Designing a minibinder against a nuclear transport factor 2 family protein

The surface we are covering is mostly beta sheet, with aromatic side chains across its face and loops around its rim. It belongs to a nuclear transport factor 2 family protein from Bacteroidota.

Here is the target sequence, possibly one domain of the protein: MKKNIFLILLVACSFYSFAQEITGTTRTSDKYSEAIREINKGYFENDFSAFNKFISDDATLSINGENFNKSQVREGFSMHHKLYNNINMPMNFIETTFYDENNNNQVWSHLWGWWKGTSKRTGETDTPNPVNVSFKWVDGKIVSASWIFDPTRLNKEIAASQK

And here is our starting binder, with 81 residues and three helices: GIQRVKMQNMTMEQVEQHLRDNGDAPMLQKLQQLRQDLLQAHLNPDNGEEGKQRFIDVQKQIVQFKRDFYEKYQKDADDKQ

Predicted starting complex, target first:
Amino acid sequence: MKKNIFLILLVACSFYSFAQEITGTTRTSDKYSEAIREINKGYFENDFSAFNKFISDDATLSINGENFNKSQVREGFSMHHKLYNNINMPMNFIETTFYDENNNNQVWSHLWGWWKGTSKRTGETDTPNPVNVSFKWVDGKIVSASWIFDPTRLNKEIAASQK
Amino acid sequence: GIQRVKMQNMTMEQVEQHLRDNGDAPMLQKLQQLRQDLLQAHLNPDNGEEGKQRFIDVQKQIVQFKRDFYEKYQKDADDKQ
Repeated sequence: MKKNIFLILLVACSFYSFAQEITGTTRTSDKYSEAIREINKGYFENDFSAFNKFISDDATLSINGENFNKSQVREGFSMHHKLYNNINMPMNFIETTFYDENNNNQVWSHLWGWWKGTSKRTGETDTPNPVNVSFKWVDGKIVSASWIFDPTRLNKEIAASQK
Repeated sequence: GIQRVKMQNMTMEQVEQHLRDNGDAPMLQKLQQLRQDLLQAHLNPDNGEEGKQRFIDVQKQIVQFKRDFYEKYQKDADDKQ
């Protein structure tokens, strides 16, 4: 009885030992991280010149799991400025991971941010809304990205603006 | 007691140190796991819906973690300014 339980535990431990190795280097002040800061700053200012420069025309951009093209995302982000004043991120963390050749030399940037804005409709500034974004780089361009955030307050503002 | 911190530019290392200073082993372990999960999701990118969904699920957990960190450590300090 004890021997069989002990053997099962050893097999389970062995399976946990097979996690894929991640090899690479993470930087915060490299040119890719700086490009994300430029895109982010442009978004706060409703200026999409950096967005246009760094995001590939063929990029697939995901917002909360739904895919959009470059112009759809740009238009959607610009619409935020019709609903809110003073869009900013009082705290954000931007980093880029350079994977090595064992991991296909991939380059990914990540934005861990807290979105903030003041409703034009109500004048209220709500609690910061967490957002996480990943950006895949190929040949100096972002070819895919994924934004995840809670859209509840944004959807409420959109609905209110339509009536 | 809980030491709070205003919303400000913090490195990931500073967030981890804040959790250690407050003795919050559960949140520190969760943060470390989520960072690893995010990096791991890129090693097996696939064009299938299951792979895409796994990546998005990691991001959703990161968003929830950040909400929990804000509510526990930042909300009162942020509101006073």

Every structure and outcome here is computed, and none has been checked by experiment. Each mutant is made from the best design so far, the incumbent, and compared with it.

We begin with Gln8→Glu, in the binder's opening loop, where the glutamine only grazes target Pro90 and Met91. Predicted affinity decreases. Glutamate grazes the same residues, and binder Asn9 even gains a hydrogen bond to target Asn92. A charge beside nonpolar side chains may be unwelcome, but the contacts give no clear explanation.

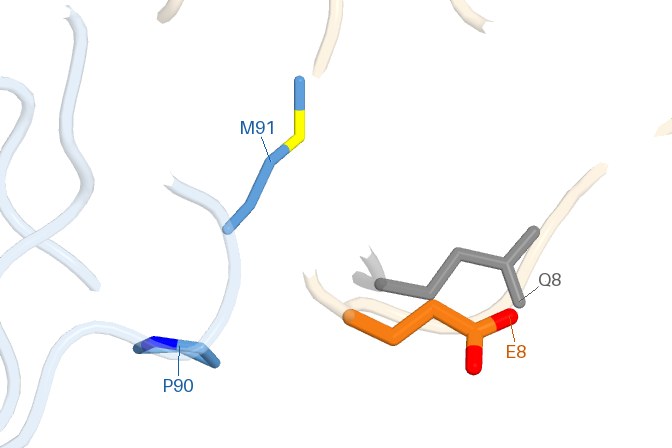
Gln8→Glu beside target Pro90 and Met91, with the old side chain gray, the new one orange and target residues blue. In every panel, a dashed line is a polar contact in that particular model; the text counts only contacts that most of the models share.

Along the same loop comes Thr11→Asn, at a residue that brushes target Phe93. This mutant ranks far worse. Asparagine brushes Phe93 too, while farther away binder His42 loses its packing on target Tyr99 and its backbone hydrogen bond to Gln106. Nothing local accounts for so large a drop.

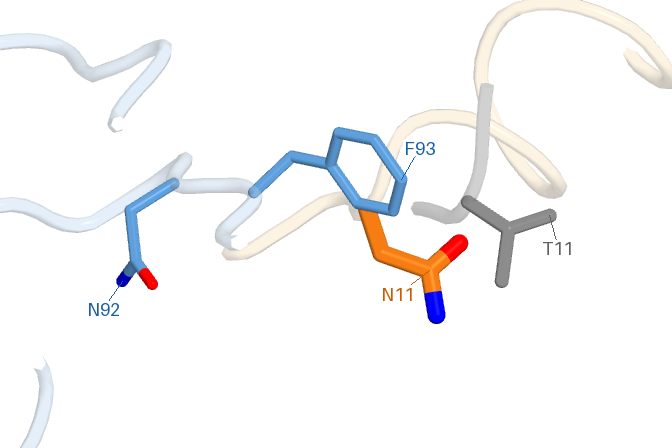
Thr11→Asn near target Asn92 and Phe93.

Now to the second helix and Leu39→Phe. The leucine rests against target Ile22 and Thr97, with a backbone hydrogen bond to Tyr99. The mutant ranks worse. The ring packs on all of these, but the hydrogen bond goes, and binder Gln40 and Leu43 come away from Ile22. The extra bulk probably displaces its neighbors.

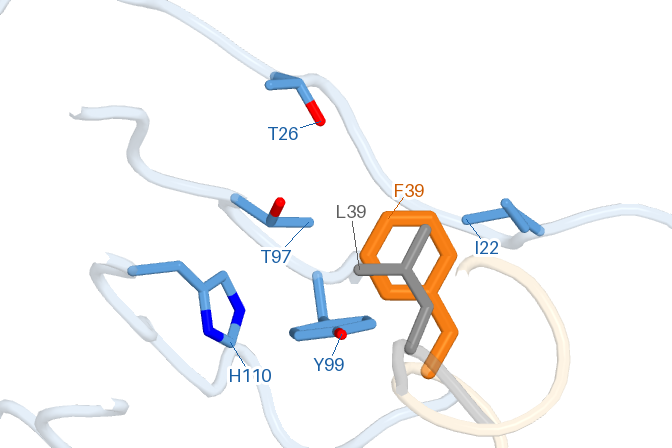
Leu39→Phe among target Ile22, Thr97, Tyr99 and His110.

One turn along, Leu43→Asn replaces a side chain nestled among target Gln20, Ile22, Tyr99 and Asn103. We see a decrease in predicted affinity. Asparagine barely reaches Asn103 and leaves the others, which suggests that the leucine's nonpolar surface is useful here.

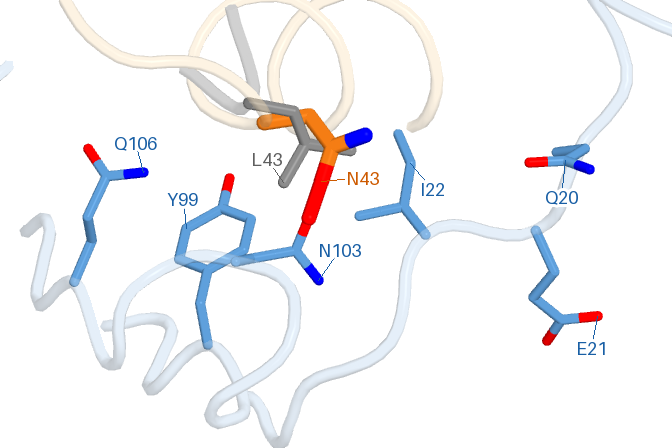
Leu43→Asn with target Gln20, Ile22, Tyr99 and Asn103.

Next door is His42→Trp. The histidine lies against target Tyr99, Trp108 and His110, hydrogen bonding to His110 and, through the backbone, to Gln106. With tryptophan, the design ranks far worse. No reliable binding arrangement is predicted, so we have no new contacts to read. Plausibly the double ring is too big for this enclosed site.

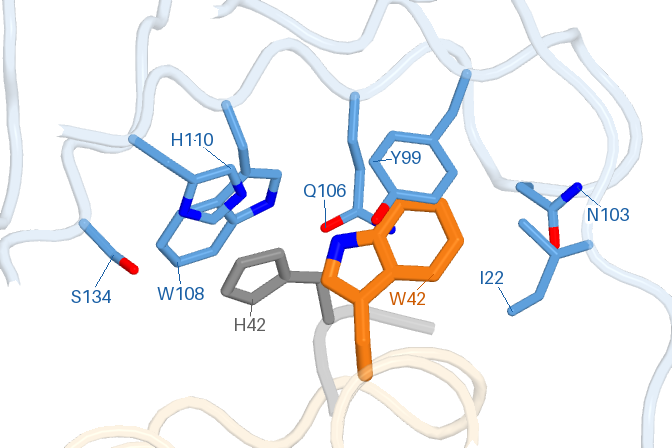
His42→Trp, laid onto the earlier design's pose, among target Tyr99, Gln106, Trp108 and His110.

On the third helix, consider Lys66→Phe. The lysine stretches over target Trp112, Gly113, Trp114 and Pro130, hydrogen bonding to the backbone of Gly113 and Val131. Predicted affinity increases, and this mutant becomes the incumbent. Phenylalanine gives up those bonds and packs on Phe93, Trp112, Trp114 and Pro130. Burying a charge in this greasy patch probably costs more than the hydrogen bonds repay.

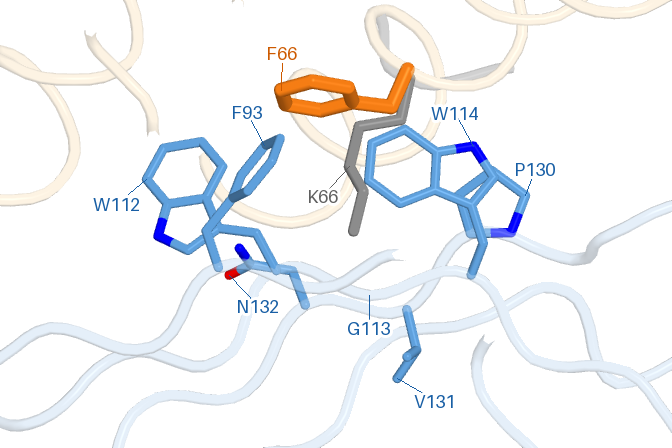
Lys66→Phe against target Phe93, Trp112, Trp114 and Pro130.

With Pro45→Val we go to the end of the second helix, where proline lightly touches target Gln106 and Trp108. The mutant ranks better, so we carry Val45 forward with Phe66. Valine settles onto Trp108, and binder His42 gains packing on target Ser134 while losing its hydrogen bond to His110. Removing proline's backbone constraint may let this end of the helix seat more comfortably.

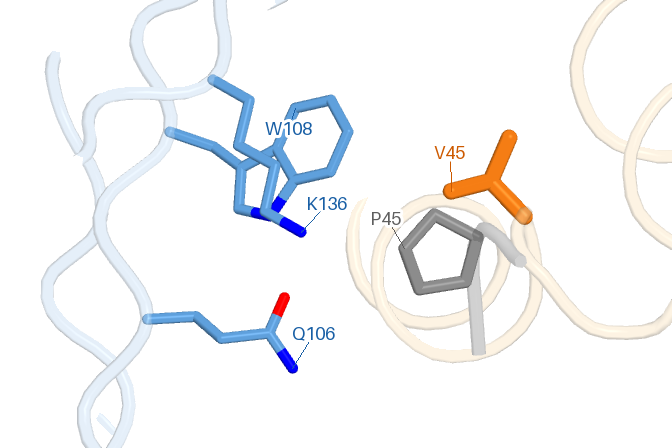
Pro45→Val near target Gln106, Trp108 and Lys136.

Earlier in that helix, Gln33→Tyr alters a residue with no lasting contact to the target. The ranking is essentially unchanged, and the incumbent stays. Tyrosine finds no steady partner either, so its ring presumably has little to contribute.

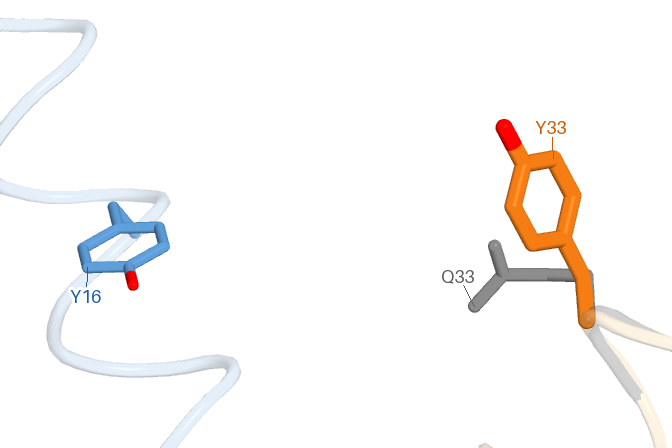
Gln33→Tyr, with target Tyr16 drawn.

Gln36→Tyr, a turn later, also starts from a glutamine that has no steady target contact. Predicted affinity holds level, and we keep the glutamine. This tyrosine does reach target Ile22, but an added touch at the rim seems to be worth little.

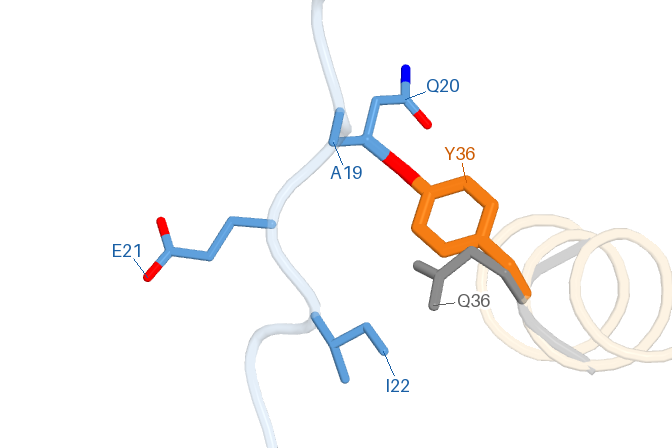
Gln36→Tyr beside target Ala19, Gln20, Glu21 and Ile22.

We return to the third helix for Phe66→Ala, removing the ring that lies on target Phe93, Trp112, Trp114 and Pro130. Predicted affinity increases, giving us an incumbent with Ala66 and Val45. Alanine still packs on Trp114 and Pro130 and gains a backbone hydrogen bond to Trp114, while binder Leu31 recovers its contact with target Trp112. So the ring is dispensable. The earlier gain probably came from removing lysine, and a small side chain may allow a closer fit still.

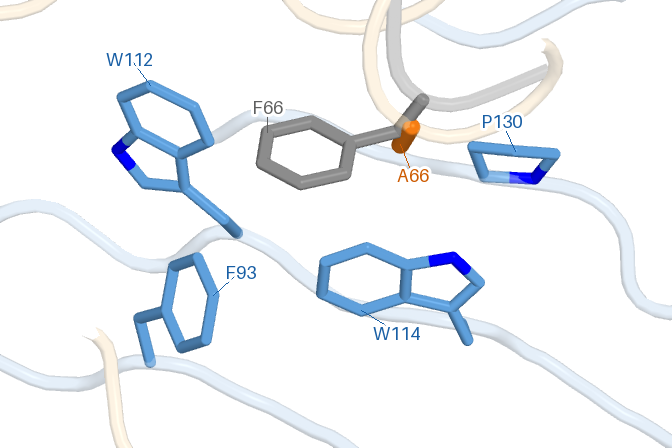
Phe66→Ala with target Phe93, Trp112, Trp114 and Pro130.

In the second helix, Leu34→Trp enlarges a residue that just skims target Trp112. This one ranks worse. The tryptophan packs on His110 and Trp112, but binder Arg35 loses its packing on Trp112, His42 loses its packing on target Ser134, and Asn9 loses a backbone hydrogen bond with target Pro90. The ring appears to make room at the expense of existing contacts.

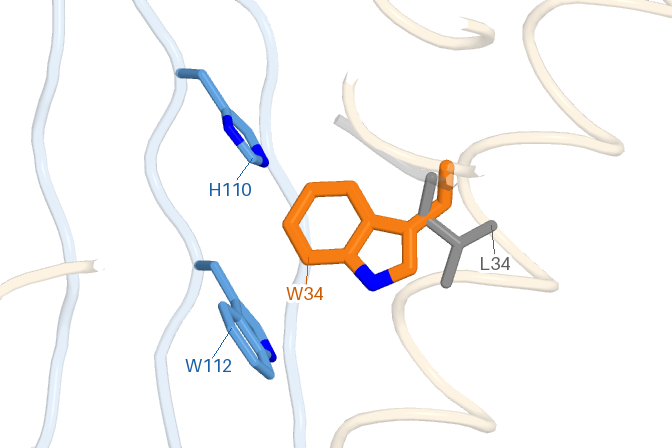
Leu34→Trp against target His110 and Trp112.

Val45→Ala trims the side chain resting on target Trp108. Predicted affinity hardly moves, and valine stays. Alanine also packs on Trp108, and binder Asp46 gains a salt bridge to target Lys136. That fits the idea that replacing proline matters more than valine's particular shape.

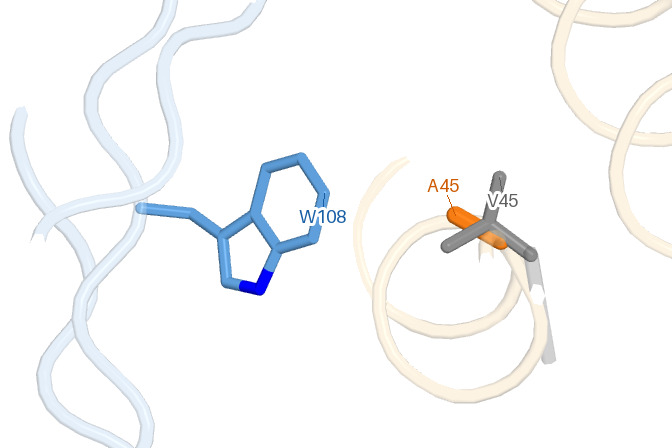
Val45→Ala beside target Trp108.

Back in the opening loop we have Gln8→Val, where glutamine still only grazes target Pro90 and Met91. The mutant ranks about even and is not kept. Valine makes the same faint contacts, while binder Met7 loses its packing on Met91. A nonpolar side chain apparently offers no advantage here.

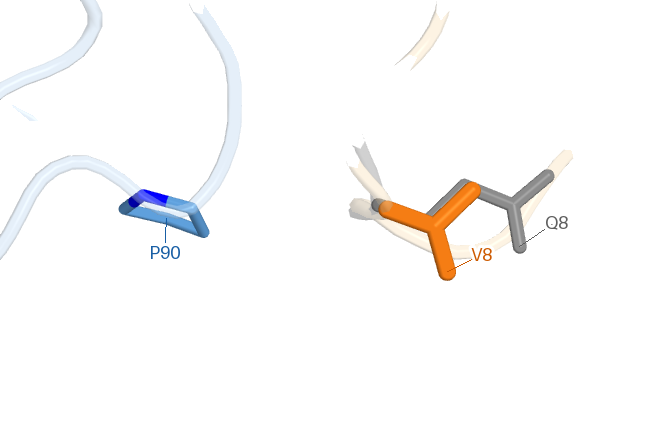
Gln8→Val near target Pro90.

Phe65→Asp changes a third-helix residue that has only a glancing contact with target Trp112. Here predicted affinity decreases. Aspartate makes no steady target contact, and binder Met7 comes away from target Pro90, Trp114 and Pro128. The phenylalanine may support the binder's own structure and so help position the opening loop.

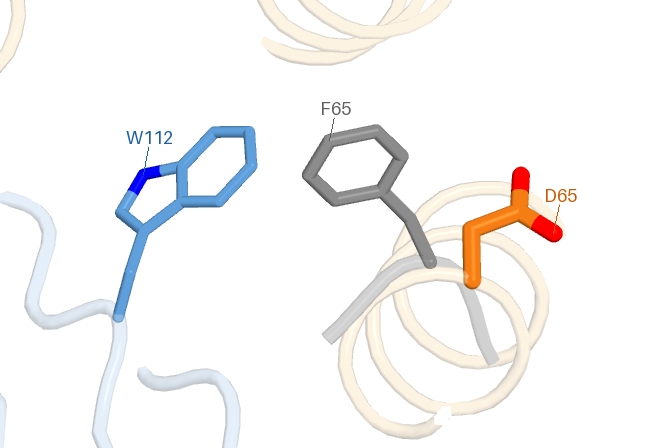
Phe65→Asp near target Trp112.

Now take Leu39→Asp on the second helix. In the incumbent, this leucine packs on target Thr97 and Tyr99 and has a backbone hydrogen bond to Tyr99. The two designs rank about the same, so leucine remains. Aspartate packs on Tyr99 and hydrogen bonds to it, perhaps offsetting the lost Thr97 contact. The position seems to tolerate a compact polar residue more readily than a bulky ring.

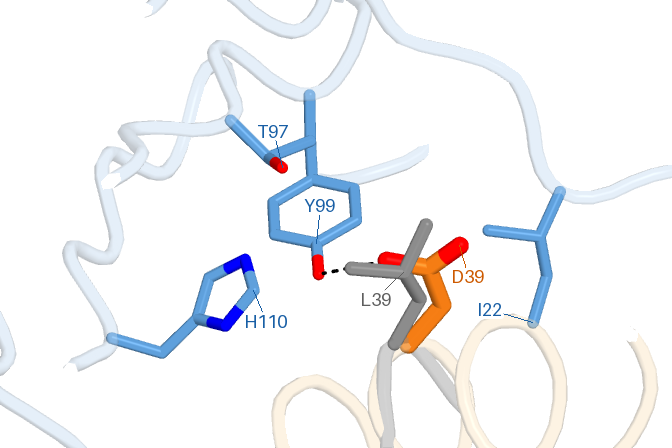
Leu39→Asp among target Ile22, Thr97, Tyr99 and His110.

On the first helix, Met12→Ile replaces a side chain touching target Phe93 and Trp112. There is no appreciable change in predicted affinity, and the incumbent stands. Isoleucine keeps Phe93 but no longer reaches Trp112, suggesting that the longer reach adds little.

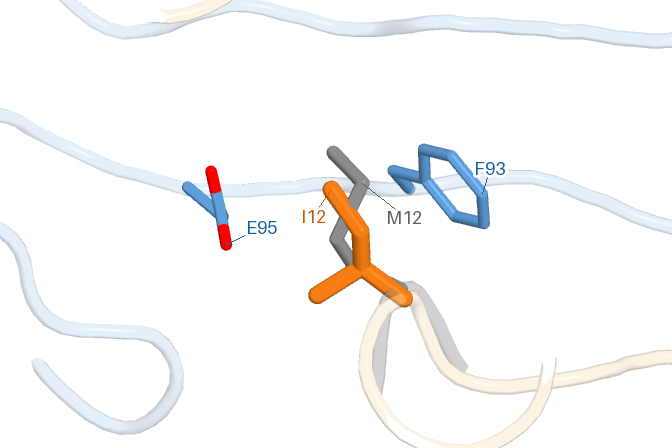
Met12→Ile near target Phe93 and Glu95, with the old binder laid onto the new pose.

The best design overall therefore carries Pro45→Val + Lys66→Ala. It ranks far better than the start, and its interface is predicted with confidence.

Its sequence is: GIQRVKMQNMTMEQVEQHLRDNGDAPMLQKLQQLRQDLLQAHLNVDNGEEGKQRFIDVQKQIVQFARDFYEKYQKDADDKQ

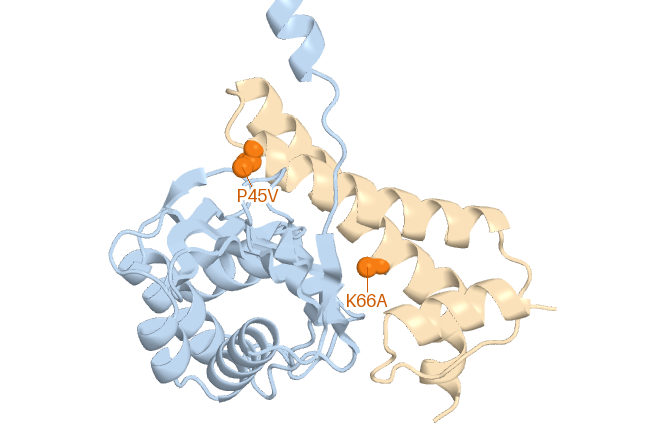
The final complex, with the target pale blue, the binder pale orange and the side chains that differ from the start as orange spheres.

So what does this target want? The predictions favor a close fit over its aromatic sheet, with modest side chains where the binder comes nearest. At binder position 66, facing target Trp114 and Pro130, alanine does best, ahead of phenylalanine and then lysine. At position 45, against target Trp108, they favor valine or alanine over proline. They also favor keeping histidine at 42 and leucine at 43, both beside target Tyr99, while position 39 accepts leucine or aspartate. Binder Thr11 and Phe65 are worth retaining even though they scarcely touch the target.

Other modelled contacts go untested by substitution. Binder Arg35 forms a salt bridge with target Glu95, and Gln59 hydrogen bonds to target Asn132 and Ser146. Binder Met7, Phe55, Ile62 and Val63 supply nonpolar packing across the sheet and its rim.

The predictions argue against larger aromatic rings at binder positions 34, 39 and 42, against acidic residues at 8 and 65, and against asparagine at 11 and 43. Tyrosine at 33 or 36 brings no predicted benefit. On this surface, a new contact is best judged together with what it does to the contacts already there.